# A Minibinder at the Strand Edge of a FinO-like Protein

The binder covered an exposed strand near the amino terminus of its target, a fertility inhibition FinO-like protein from Acaryochloris, together with an adjoining patch of hydrophobic and polar side chains. The structures and outcomes described here were all computed, and binding was never measured.

Target sequence: MATAANIQITCKISEIPKSKIVNGLVEFYLTENNQAVIVRVKPKQFKKLTDHQFEYWAASIVGKLGPVNARGFELLNPGIQVYPRKPKAGEAPNPSSNQTNPPSTGKKNLTEGVHFG

Starting binder, 70 residues: SSEEAAERRARRIAERLAPALREVFRRNGIDADFSIRVRGGTITISFEIDPGEIEVFAEIIAALLRILNQ

Predicted starting complex, target first:
């Protein structure tokens, strides 16, 4: 028991999850069968998913392991980061924000130095 | 200092933890990444998993907690 452990969980997603507002937070679930990861973030955090400009993207939802039960677990203090990614051949852009579309342009690779991590 | 001793202990645990977690991943058919970092006597274990791996993650968490409590 002398060693402290911080269990950080990063869930990668590439679709905006369905959400609802509960007590001023945006609540959503990442589900598989009867298991769920429960995420509750401030709206400003959730806007990172909807307000970026990447056509091909992934997001990391990072939090500390919270309460665990037979139906899943919650992420504590979750944060959201969105990253550009390279599309696979023929992949359609994944949905993002309702941004004003930048000039619709053939598939520029986003080669800027966007860091992951 | 006691902080340095805690860090050395954590690092030793982390060295044993990595192969044990790899085995749990293999046993469950998971080809997911994890990283283990040690800072100030705290072990941070980071799992990068897709939503399709959430169900098996409970097994990984249970194994991790068991190792950490040894």
């Amino acid at each position: 028991m002398a060693t402290a452990a911080n269990i950080q969980i990063t869930c990668k997603i590439s679709e905006i999850p369905k959400s609802k507002i509960v007590n001023g937070l945006v609540e959503f679930y990442l589900t598989e069968n009867n298991q769920a990861v429960i995420v509750r973030v401030k709206p400003k955090q959730f806007k990172k998913l909807t307000d970026h400009q990447f056509e091909y993207w992934a997001a990391s939802i990072v939090g500390k392991l919270g309460p665990v039960n037979a139906r899943g677990f919650e992420l504590l203090n979750p944060g959201i980061q969105v990253y550009p990614r390279k599309p696979k051949a023929g992949e359609a852009p994944n949905p993002s924000s309702n941004q004003t579309n930048p000039p619709s342009t053939g598939k520029k690779n986003l080669t800027e130095g966007v860091h992951f991590g | 200092s006691s902080e340095e001793a805690a860090e050395r202990r954590a690092r030793r645990i982390a060295e044993r933890l990595a192969p044990a977690l790899r085995e749990v991943f293999r046993r469950n058919g998971i080809d997911a990444d994890f990283s283990i970092r040690v800072r100030g006597g705290t072990i941070t274990i980071s799992f990068e998993i897709d939503p399709g791996e959430i169900e098996v993650f409970a097994e990984i968490i249970a194994a991790l907690l068991r190792i950490l409590n040894q």

The binder's second strand paired with the target's backbone from Ala4 to Lys12, while its second helix lay across target residues Leu30 to Val37, Leu65 and Phe73. Each step altered the best design so far, called the parent. Throughout, the substituted residues are the binder's, and the residues they touched are the target's.

## 1. Position 51

Asparagine was put in place of Pro51, which grazed Lys12, Ile13 and Glu32 from the second helix. Against the parent, predicted binding was weaker. Asn51 rested on Ile13, but the binder's Phe47 lost the target's Ile7, and its Ile54 lost Gln35 and Val37. That lost packing may account for the decline, though why asparagine disturbed it was unclear.

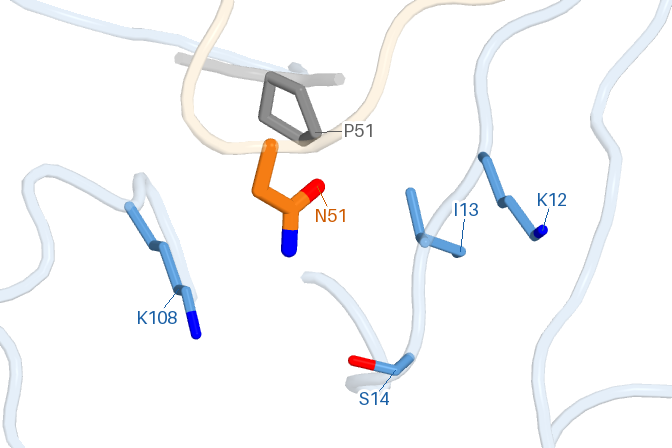
Asparagine (orange) in place of Pro51 (gray), with target Lys12, Ile13 and Ser14 in blue. These views use one predicted model apiece and draw its polar contacts as dashes; the text goes by what most predictions agree on, which may be fewer bonds.

## 2. Positions 46, 47 and 52

Alanines went in place of Ser46 and Phe47, and phenylalanine in place of Gly52. Ser46 had brushed Gln8, and Gly52 had brushed Glu32; Phe47 had leaned on Ile7 and paired its backbone with Gln8 and Thr10. Introduced together, these were a large setback for predicted binding. No reliable placement of the binder emerged. Removing one aromatic ring may have left a cavity, and adding another may have crowded the helix.

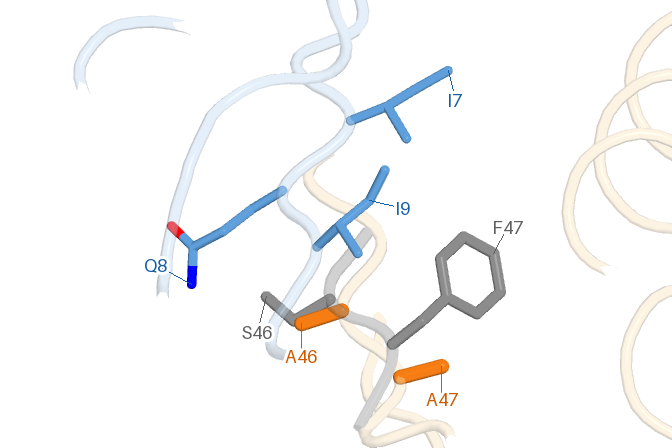
Alanines in place of Ser46 and Phe47, laid onto the parent's pose beside target Ile7, Gln8 and Ile9.

## 3. Positions 9, 10 and 45

This step put asparagine in place of Arg9, isoleucine in place of Ala10 and lysine in place of Ile45. The first two, in the first helix, had lightly touched Thr3, with Arg9 also reaching Ala2; Ile45 had made backbone hydrogen bonds to Asn6 and Gln8. The substitutions rendered the modelled binder far less sticky toward the target, and its position became uncertain. A charge amid the strand's hydrophobic side chains was one possible cause among the three.

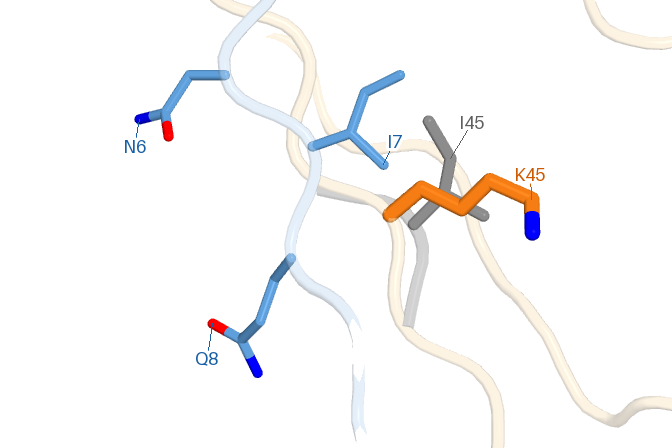
Lysine in place of Ile45, beside target Asn6, Ile7 and Gln8.

## 4. Positions 45 and 55

Glutamine went in place of the strand-pairing Ile45, and asparagine in place of Glu55. That helix residue had hydrogen-bonded to Asn33 and, through backbone, to Glu32, lying against Gln35 and close to Glu32's like charge. The outcome for predicted binding was a steep decline. Again the binder could not be placed with confidence. Two failures involving a long polar residue at 45 suggested a preference for nonpolar ones, although neither tested it alone.

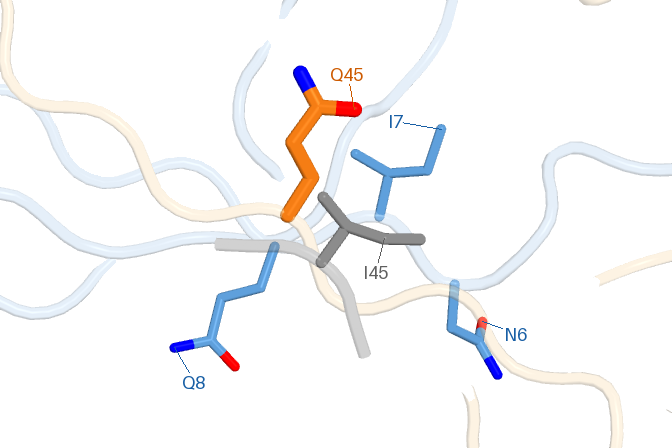
Glutamine in place of Ile45, beside target Asn6, Ile7 and Gln8.

## 5. Position 42

Glutamate was put in place of Thr42, which sat against Ala4 early in the pairing strand. Compared with the parent, predicted binding was about equivalent, and the parent was retained. Glu42 made the same contact, so this site probably left room for a charge to remain in water.

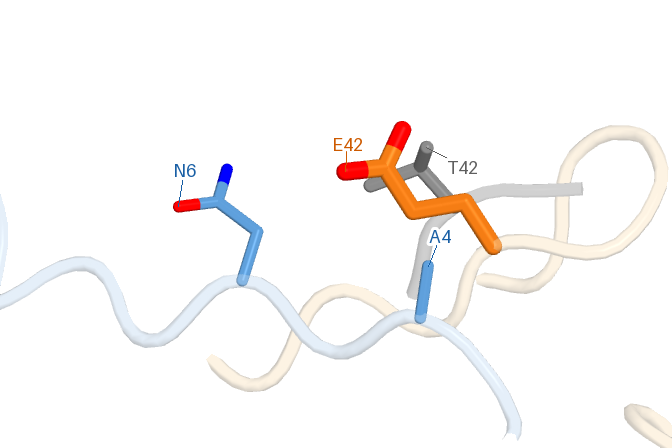
Glutamate in place of Thr42, near target Ala4 and Asn6.

## 6. Positions 10, 47 and 54

Histidine went in place of Ala10, near Thr3; tryptophan in place of Phe47, on Ile7; and valine in place of Ile54. Ile54 had nestled among Leu30, Thr31, Gln35, Ala36 and Val37, with a backbone hydrogen bond to Glu32. The combination was a setback for predicted binding, and gave no dependable pose. Valine may have underfilled that hollow, or either larger residue may have fitted poorly.

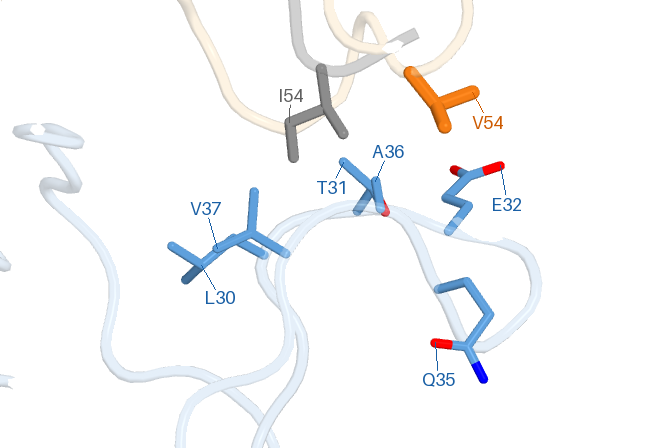
Valine in place of Ile54, among target Leu30, Thr31, Glu32, Gln35, Ala36 and Val37.

## 7. Positions 45, 61 and 64

Valines went in place of Ile45, in the paired strand, and Ile61, which lay on Leu65 and Phe73. Tryptophan went in place of Leu64, which lay on Ile7. These left the binder less sticky toward the target in the prediction. Val45 kept its backbone bonds, but Val61 only skimmed Ile7 and Trp64 found no lasting partner. The binder's Ile49 also lost its bond to Lys12, and its Ile54 left Leu30 and Gln35. The helix apparently seated less well, though no single substitution could be blamed.

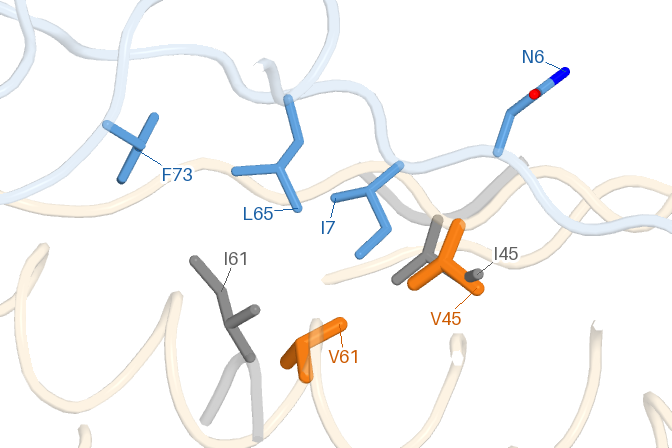
Valines in place of Ile45 and Ile61, with target Asn6, Ile7, Leu65 and Phe73.

## 8. Position 62

Arginine was put in place of Ala62, a second-helix residue with no consistent target contact. The outcome for predicted binding was a large improvement, and this variant became the parent. Arg62 hydrogen-bonded to Gln35 and the backbone of Asn69. The binder's Glu55 also settled against Asn33, its Ala58 against Gln35, and its Leu65 against the target's own Leu65. Arginine's length and multiple hydrogen-bond donors probably let it bridge two target segments beyond alanine's reach, drawing the helix in.

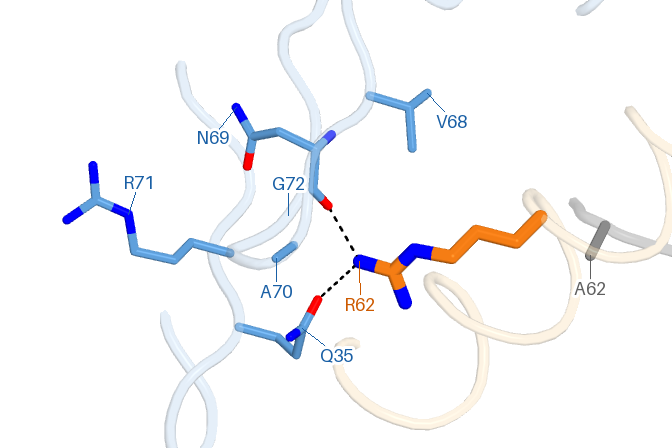
Arginine in place of Ala62, near target Gln35, Val68, Asn69 and Ala70.

## 9. Position 55

Arginine was put in place of Glu55, which lay against Glu32, Asn33 and Gln35, hydrogen-bonding to the first two despite sharing Glu32's charge. Relative to the new parent, predicted binding was weaker. Arg55 kept only the packing on Gln35 and formed no salt bridge. The binder gained a backbone bond from Gly41 to Ala4 and packing of Arg62 on Val68, but both Ala58 and Arg62 lost their hold on Gln35. Local hydrogen bonds seemed to matter more than opposite charge.

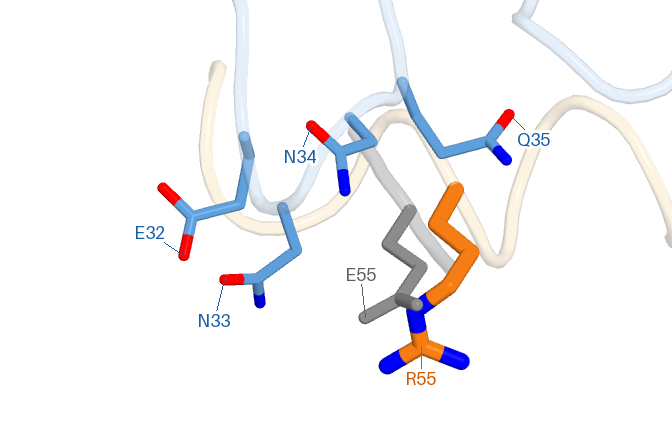
Arginine in place of Glu55, beside target Glu32, Asn33 and Gln35.

## 10. Positions 52 and 55

Serines went in place of Gly52, which just reached Glu32, and Glu55, with its contacts to Glu32, Asn33 and Gln35. Introduced into this parent, the pair was an improvement for predicted binding and was carried forward. Ser52 still only brushed Glu32. Ser55 kept the backbone bond to Glu32 and the packing on Gln35, and added another hydrogen bond to Glu32. A small hydroxyl plausibly relieved repulsion while preserving bonding, although the two serines were not tested separately.

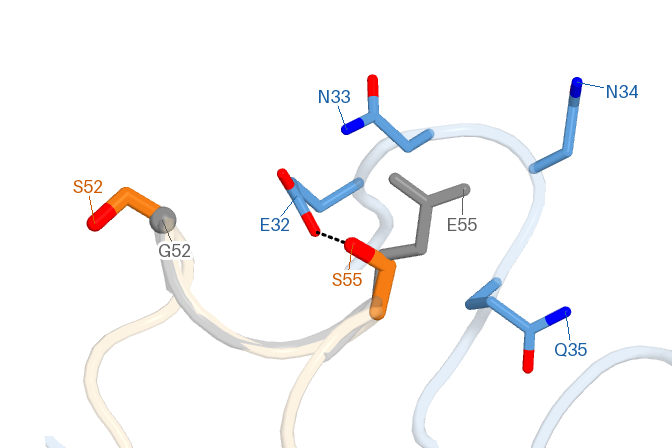
Serines in place of Gly52 and Glu55, beside target Glu32, Asn33 and Gln35.

## 11. Position 51

Glutamate was put in place of Pro51, which now rested on Lys12. It rendered the modelled binder scarcely more or less sticky, and the parent stood. Glu51 lay on Ile13, and the binder's Ser55 gained packing on Glu32, while its Ile54 left Thr31 and its Ile61 left Phe73. Proline thus appeared dispensable, though the contacts did not settle why glutamate fared better than asparagine had.

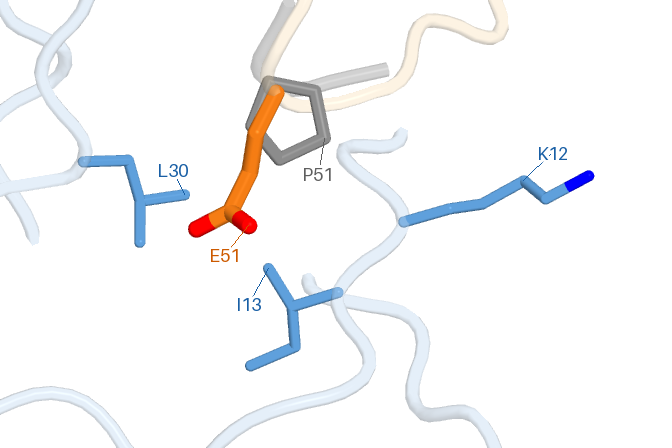
Glutamate in place of Pro51, near target Lys12, Ile13 and Leu30.

## 12. Position 62

Methionine was put in place of Arg62, which now hydrogen-bonded to Gln35 and the backbones of Asn69 and Ala70. The outcome for predicted binding was a decline. Met62 merely grazed Val68. The binder's Ile54 gained Glu32 and Ala36, but its Ala58 lost Phe73 and its Leu65 lost Val68. Length without hydrogen-bond donors seemed insufficient here.

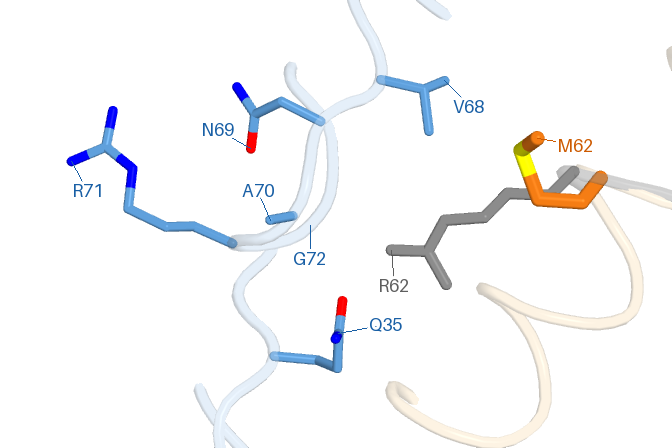
Methionine in place of Arg62, near target Gln35, Val68, Asn69 and Ala70.

## 13. Positions 46 and 49

Aspartate went in place of Ser46, which skimmed Gln8, and arginine in place of Ile49, which packed on Ile9 and paired with the backbone of Thr10 and Lys12. Set against the parent, predicted binding was weaker. The binder adopted a different pose, with Asp46 lying against and hydrogen-bonding to Thr10, and Arg49 hardly reaching Lys12. Losing a hydrophobic anchor at the strand's end may have allowed the shift, though aspartate could have contributed.

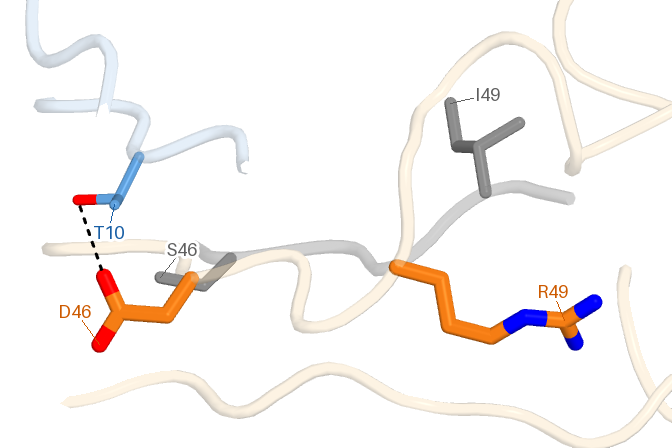
Aspartate in place of Ser46 and arginine in place of Ile49, with target Thr10 and the parent laid onto the new pose.

## 14. Positions 9, 48 and 62

Leucine went in place of Arg9, phenylalanine in place of Glu48 and serine in place of Arg62. Arg9 had lightly touched Met1 and Thr3, and Glu48 had brushed Thr10 and Lys12, while Arg62 had bonded to Gln35, Asn69 and Ala70. Together they were a major setback for predicted binding. Phe48 packed on Thr10, but Leu9 and Ser62 held no stable contact. The binder's Thr42, Ala58 and Leu65 lost Ala4, Phe73 and Val68, respectively. Given step 12, arginine's removal from 62 probably contributed, serine being too short to replace its bonds.

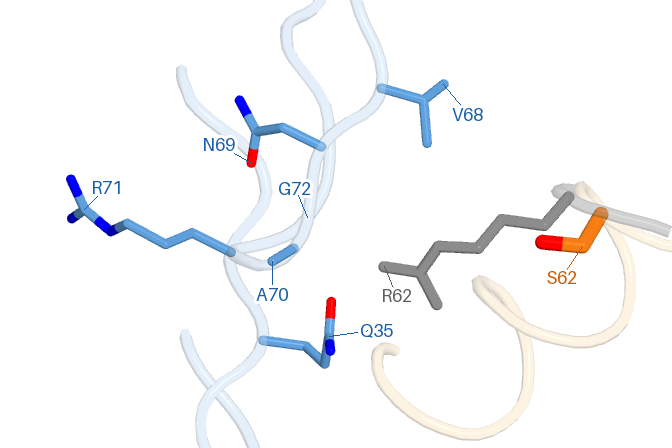
Serine in place of Arg62, near target Gln35, Val68, Asn69 and Ala70.

## 15. Position 48

Leucine was put in place of Glu48, with its faint contacts to Thr10 and Lys12. This made the binder about equally sticky in the prediction, and was not kept. Leu48 packed on both residues, suggesting that added hydrophobic contact was worth little at this probably exposed site.

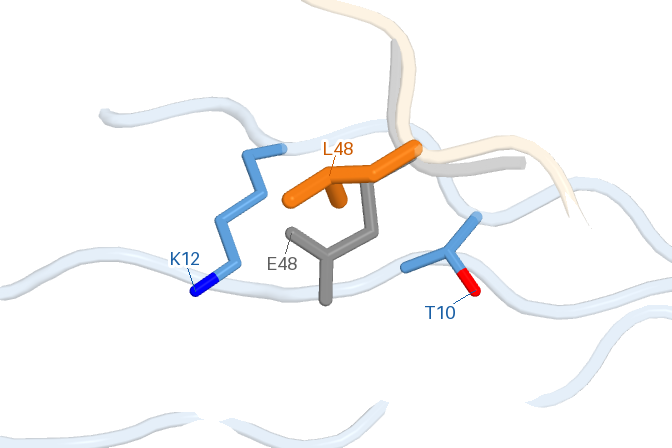
Leucine in place of Glu48, beside target Thr10 and Lys12.

## 16. Positions 37, 45 and 51

Glycine went in place of Arg37, a first-strand residue without regular target contact; alanine in place of Ile45, paired with Asn6 and Gln8; and glutamate in place of Pro51, on Lys12. The outcome for predicted binding was an improvement, and all three were kept. Gly37 stayed clear of the target, Ala45 preserved the backbone bonds, and Glu51 lay on Ile13. The binder's Thr42 and Ile43 gained Ala5 and its Ser55 gained Glu32, while its Thr44, Ile49 and Ile54 lost Asn6, Ile9 and Thr31, respectively. Glu51 alone had been neutral, so the gain probably involved the other substitutions, but the contacts did not explain it.

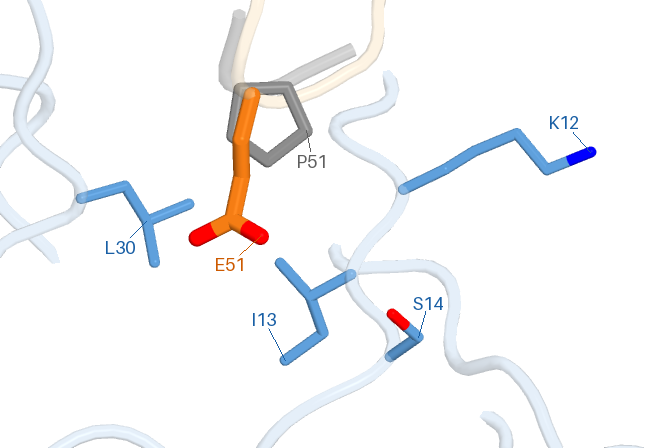
Glutamate in place of Pro51, near target Lys12, Ile13, Ser14 and Leu30.

## What the target favored

The best design came from step 16 and carried Gly37, Ala45, Glu51, Ser52, Ser55 and Arg62. It was predicted to bind far better than the starting binder, through a confidently modelled interface.

Final sequence: SSEEAAERRARRIAERLAPALREVFRRNGIDADFSIGVRGGTITASFEIDESEISVFAEIIRALLRILNQ

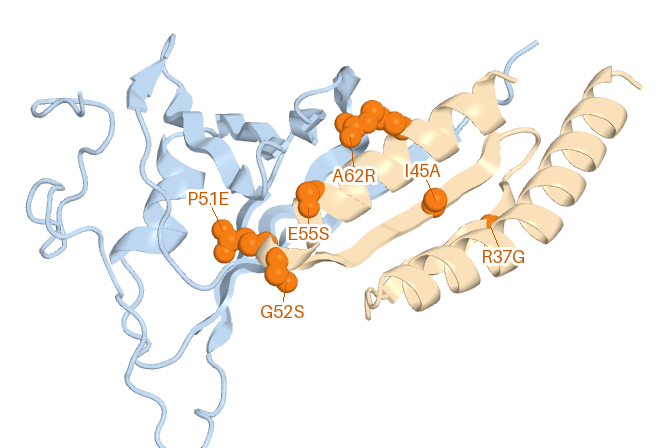
The final complex, with the target pale blue, the binder pale orange and side chains changed from the start as orange spheres.

The predictions favored a binder strand, from positions 43 to 49, paired with the target's backbone from Ala4 to Lys12. Its odd-numbered side chains were nonpolar, with Phe47 on the target's Ile7 and alanine sufficient at 45. Along the helix, the binder's Ile54 filled the hollow by Leu30 and Val37, its Phe57 and Ala58 met Phe73, and its Ile61 and Leu65 covered the target's Leu65 and Val68.

The clearest predicted preference was for a long hydrogen-bond donor, arginine, at binder position 62, reaching the target's Gln35 and Asn69 backbone. Serine at 55, introduced with Ser52, suited the target's Glu32. Binder positions 42 and 48 tolerated the alternatives tried, and 51 accepted glutamate.

The predictions argued against asparagine at 51, arginine at 55 and removal of Arg62. On the weaker evidence of combined substitutions, they also disfavored long polar residues at 45 and 49, and resizing the hydrophobic side chains at 47, 54, 61 and 64.